Side-chain swaps in a minibinder against a SnoaL-like domain

The starting design was a helical minibinder of 92 residues, modelled with its third and fourth helices against a SnoaL-like domain-containing protein.

Target sequence: MTHLVERLAAAMNAHDLDGAAALFAPGYESRQPAHPARDFSGRAQMRANWEAMFAGVPDFRAELLGSVVDGDTVWSEWHWTGRRTDGEPFEVRGVALFQVRDEQVVGARLYLEDVEREGADIDESVRRLSGQAPARSHATEGGQAGPAATG

Starting design: GYEEIAELAEQLIEELKKFGLYGEPVSILEEIRELAEKGEYSDELLYKAIIEIYSKIRYELSPEERKEARKKLGELLNRLDEAVDKVEKANA

From binder helix 3, Y47 lay against target D18 and R47, I50 against target A44, I51 against target E51, and Y54 across target A44, Q45 and A48. From helix 4, N78 hydrogen-bonded to the backbone of target S41. Binder D81 and D85 both formed salt bridges with target R43, and D85 also rested on target P26.

Every structure and effect on binding described here was predicted by computer rather than measured. Each variant was built on and compared with the baseline, the best design up to that point. Swaps always refer to binder residues.

Variant 1. Y54Q replaced the helix 3 tyrosine that covered target A44, Q45 and A48. The prediction was that it would render the binder far less potent than the baseline. The glutamine hydrogen-bonded to target Q45 and still met A48, but lost A44. Alanines offer only small nonpolar surfaces, and a hydrogen bond probably could not make up for the broad ring that had covered them.

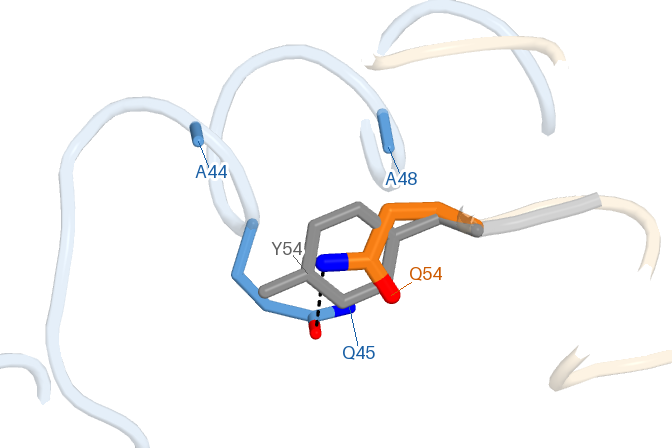
Y54Q with target A44, Q45 and A48; in the close-ups, old side chains are gray, new ones orange and target residues blue. The close-ups each come from a single predicted structure, whose polar contacts are dashed; only those that persist from model to model count as bonds in the text.

Variant 2. E82N and D85F changed helix 4, where E82 grazed target P26 and D85 met both P26 and R43. The pair was predicted to be highly detrimental to binding. N82 still grazed target P26, while F85 only brushed P26 and R43. Binder Y47 gained a hydrogen bond to target R47, and binder N78 a contact with target G42. The lost salt bridge was a plausible cause, though neither swap was tried alone.

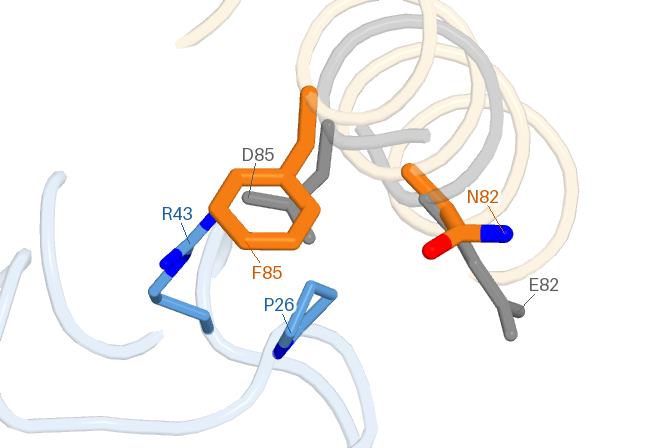
D85F and E82N with target P26 and R43.

Variant 3. Y47A, I50P, Y54R and E82R came together. The helix 3 residues had covered target D18, R47, A44, Q45 and A48, and E82 had grazed target P26. The complex was predicted to hold far less tightly than the baseline, and the binder could not be placed reliably. Removing both rings and putting a proline inside a helix could each have done harm.

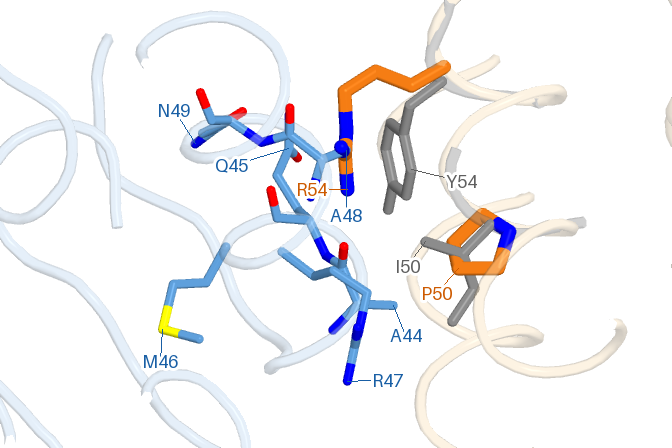
Y54R and I50P, laid onto the earlier design's pose, near target A44, Q45, R47 and A48.

Variant 4. I50M exchanged the branched helix 3 side chain on target A44 for a longer, flexible one. The computed outcome was a loss. Methionine still sat on target A44, and binder D81 picked up a contact with target P26. The contacts did not explain the decline, though the stiffer isoleucine may have fitted more snugly.

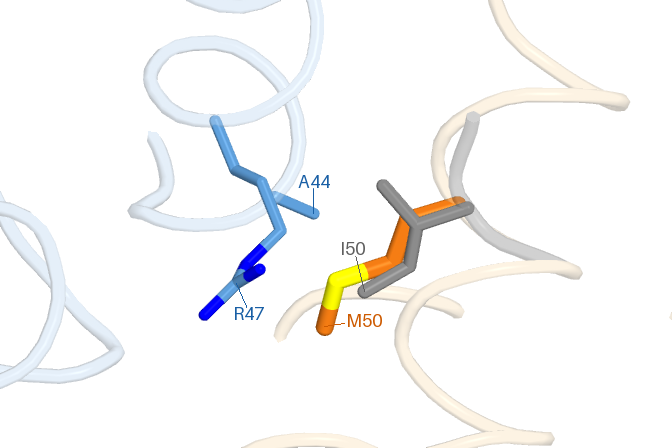
I50M with target A44 and R47.

Variant 5. N78H replaced the helix 4 asparagine that bonded to the backbone of target S41. It was expected to weaken binding. The histidine bonded to the backbone of target P26 instead. Backbone hydrogen bonds depend on reach and angle, and the smaller amide probably suited this spot between the target's loops better.

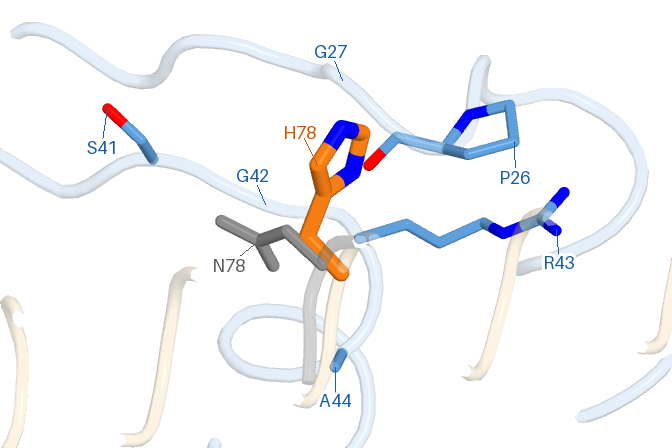
N78H with target P26, S41, G42 and R43.

Variant 6. Y54H and D85A altered the ring over target A44, Q45 and A48 and the acid beside target P26 and R43. Together they made the binder far less potent in the prediction. H54 kept target Q45 and A48 but missed A44, and A85 hardly reached P26 or R43. Binder N78 gained a contact with target G42. Either the smaller ring or the missing salt bridge could have been responsible.

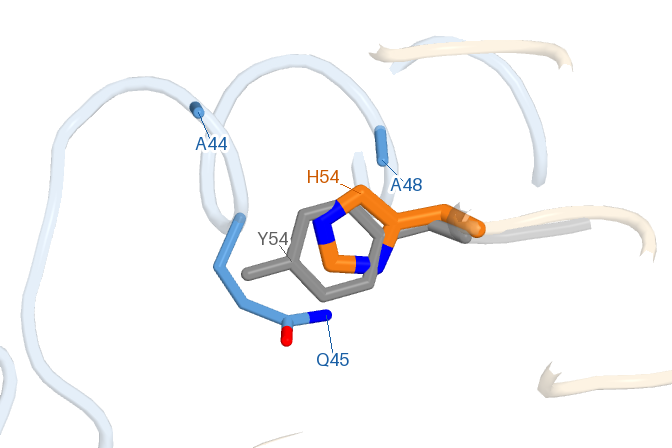
Y54H with target A44, Q45 and A48.

Variant 7. Y47D and D81E changed the tyrosine against target D18 and R47 and an aspartate paired with target R43. The computed effect was strongly detrimental. E81 kept its salt bridge. D47 formed one with target R47, but also brought its negative charge close to target D18. Binder N78 lost its bond to target S41, and binder D85 its contact with target P26. Repulsion may have contributed: a charge that suits one target residue must also suit its neighbours.

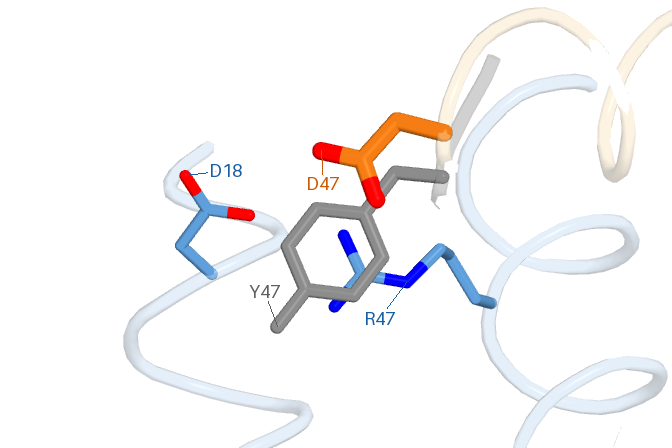
Y47D with target D18 and R47.

Variant 8. Y47M and Y54A replaced the helix 3 rings, the first lying on target D18 and R47 and the second on target A44, Q45 and A48. The modelled complex bound far less tightly than the baseline. M47 retained only target R47, and A54 just brushed target A48, while binder N78 gained target G42. Reduced packing was the likely cause, with each swap's share unknown.

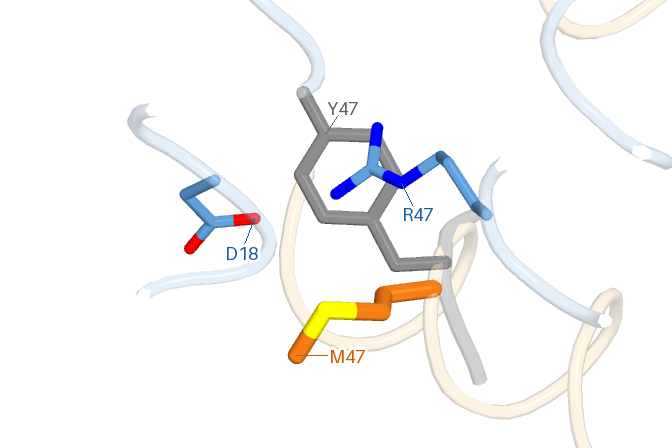
Y47M with target D18 and R47.

Variant 9. I50R put a long, positive side chain where isoleucine had rested on target A44. The predicted outcome was a large loss, and no dependable binding arrangement emerged. Arginine was probably too big and too polar for this spot, and nearby target R43 and R47 may have repelled it.

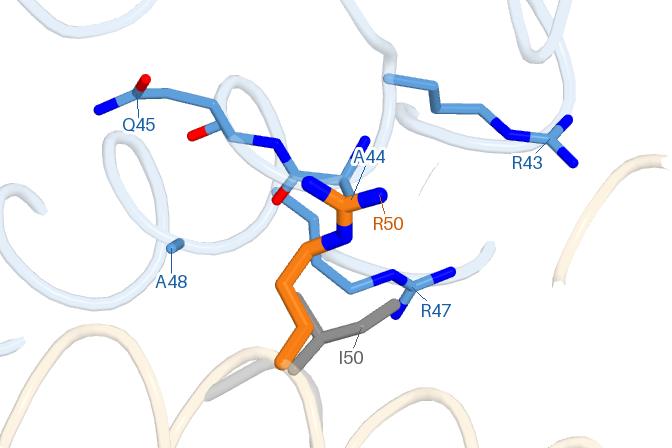
I50R, laid onto the earlier design's pose, near target R43, A44 and R47.

Variant 10. I50L replaced the same isoleucine on target A44 with its isomer. It was expected to weaken binding. Leucine kept that contact, but binder D85 lost touch with target P26. Taken with the methionine result, this suggested that shape mattered here as well as nonpolar character.

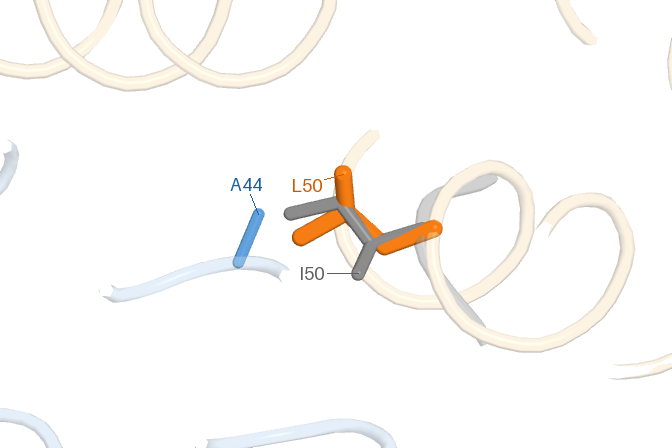
I50L with target A44.

Variant 11. D43S changed a helix 3 residue with no lasting target contact, and D85E lengthened the acid that met target P26 and R43. The prediction was a more potent binder, and this variant became the baseline, carrying both swaps forward. Binder S43 also made no lasting contact, while E85 kept the salt bridge to target R43 and left P26. Binder Y47 gained a hydrogen bond to target R47, and binder N78 lost its bond to target S41. Glutamate may have reached the arginine more comfortably, but the serine could also have helped indirectly.

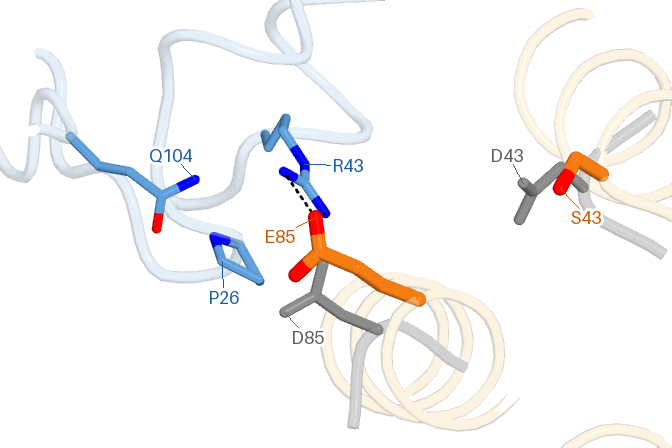
D85E and D43S with target P26, R43 and Q104.

Variant 12. Y54R and L77M replaced the ring on target A44, Q45 and A48 and a helix 4 leucine that grazed target A44. They were predicted to be severely detrimental, and the binder's position became uncertain. Earlier results at binder position 54 made the arginine the likelier cause, without clearing the methionine.

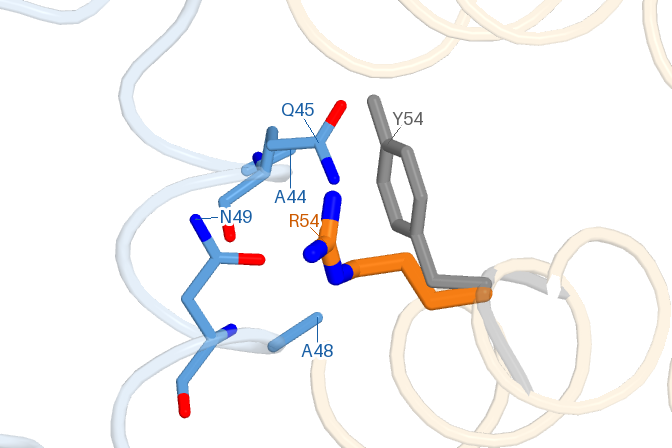
Y54R, laid onto the earlier design's pose, near target A44, Q45, A48 and N49.

Variant 13. Y47K, I50N, R70Y and E85M spanned both helices. Binder Y47 had met target D18 and R47, I50 had sat on target A44, R70 had grazed target Q45, and E85 had paired with target R43. The complex was computed to hold far less tightly, with no trustworthy placement. Nonpolar packing and a salt bridge were given up at once, so no single swap could be blamed.

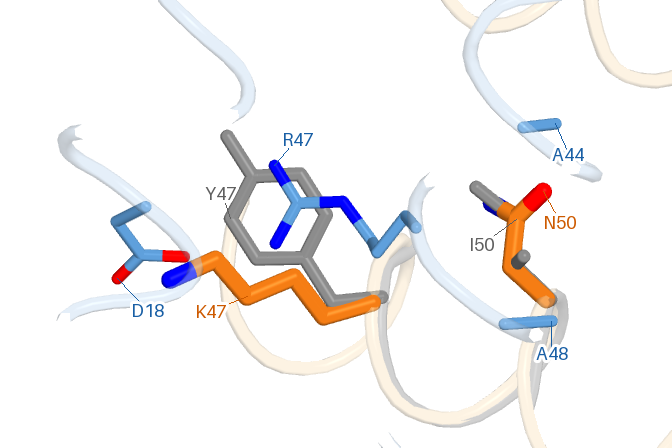
Y47K and I50N, laid onto the earlier design's pose, near target D18, A44, R47 and A48.

Variant 14. Y54N put a short amide in place of the ring spanning target A44, Q45 and A48. The modelled outcome was a large loss. Like glutamine, asparagine bonded to target Q45 and touched A48 while leaving A44 uncovered, which again pointed to the value of broad packing.

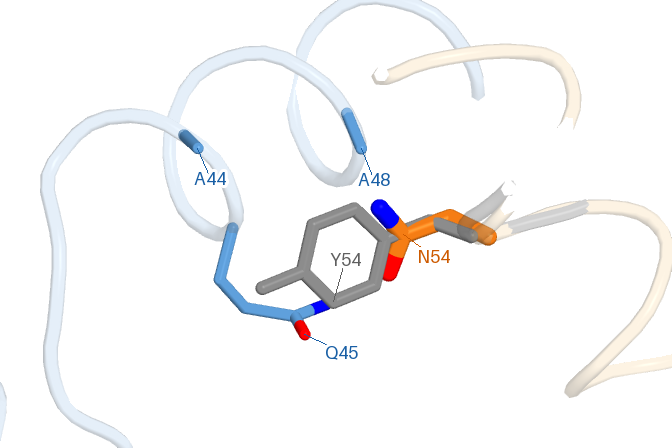
Y54N with target A44, Q45 and A48.

Variant 15. S55K changed a helix 3 serine that had no persistent target contact. It was expected to improve binding, and the lysine joined the baseline. It only grazed target E51, and binder Y47 lost its hydrogen bond to target R47. Attraction between lysine and glutamate may have helped, although no salt bridge appeared.

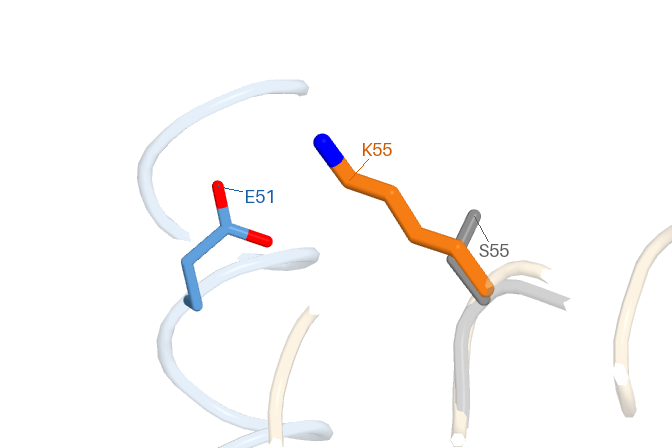
S55K with target E51.

Variant 16. Y47H, Y59F, E65K and E82P were made together. Binder Y47 had lain on target D18 and R47, and E82 by now rested on target P26, while Y59 and E65 had no stable target contact. The set was predicted to raise potency, and all four swaps entered the baseline. H47 lay against target R47 and hydrogen-bonded to it, without the D18 contact. P82 stayed on target P26, F59 and K65 remained off the interface, and binder N78 gave up a contact with target G42. The histidine's bond or the proline's nonpolar ring may have helped, but no swap was isolated.

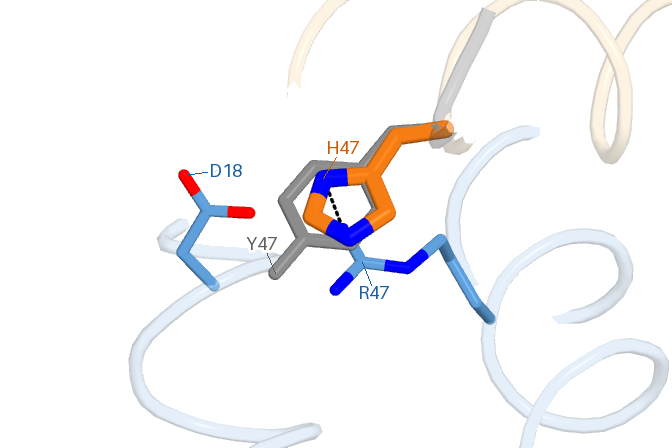
Y47H with target D18 and R47.

Variant 17. Y54E placed an acid where tyrosine covered target A44, Q45 and A48. It was predicted to be highly detrimental. Glutamate retained only target A48, so it probably sacrificed packing while bringing a charge to an uncharged patch.

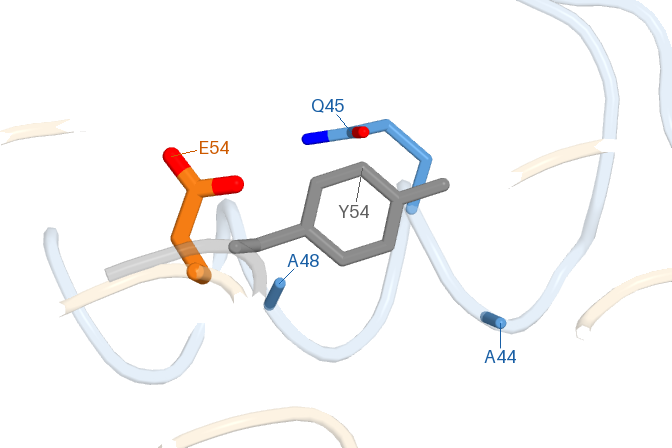
Y54E with target A44, Q45 and A48.

The best design overall was variant 16, carrying D43S, Y47H, S55K, Y59F, E65K, E82P and D85E. It was predicted to bind far better than the starting design, and its interface was modelled with confidence.

Final design: GYEEIAELAEQLIEELKKFGLYGEPVSILEEIRELAEKGEYSSELLHKAIIEIYKKIRFELSPEKRKEARKKLGELLNRLDPAVEKVEKANA

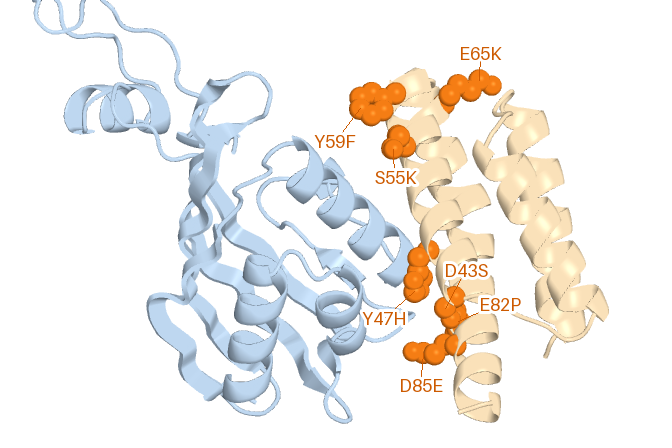
The whole final complex, with the target pale blue, the binder pale orange and the side chains that differ from the start as orange spheres.

On binder helix 3, the predictions favored a broad tyrosine ring at 54 over target A44, Q45 and A48, and isoleucine at 50 on target A44. Position 47 did well with a ring able to lie against and hydrogen-bond to target R47, either tyrosine or histidine. Lysine at 55 was favored near target E51, where binder I51 also packed, though I51 was never varied.

On helix 4, the predictions favored acids at 81 and 85 facing target R43, and asparagine over histidine at 78, which in the final design again bonded to the backbone of target S41. Proline at 82 was accepted against target P26. The evidence for binder positions 47, 81, 82 and 85 came only from combined swaps.

The predictions argued against smaller or charged side chains at binder position 54, and against even conservative swaps at 50. More tentatively, they argued against an acid at 47 beside target D18, and against removing the negative charge at 85.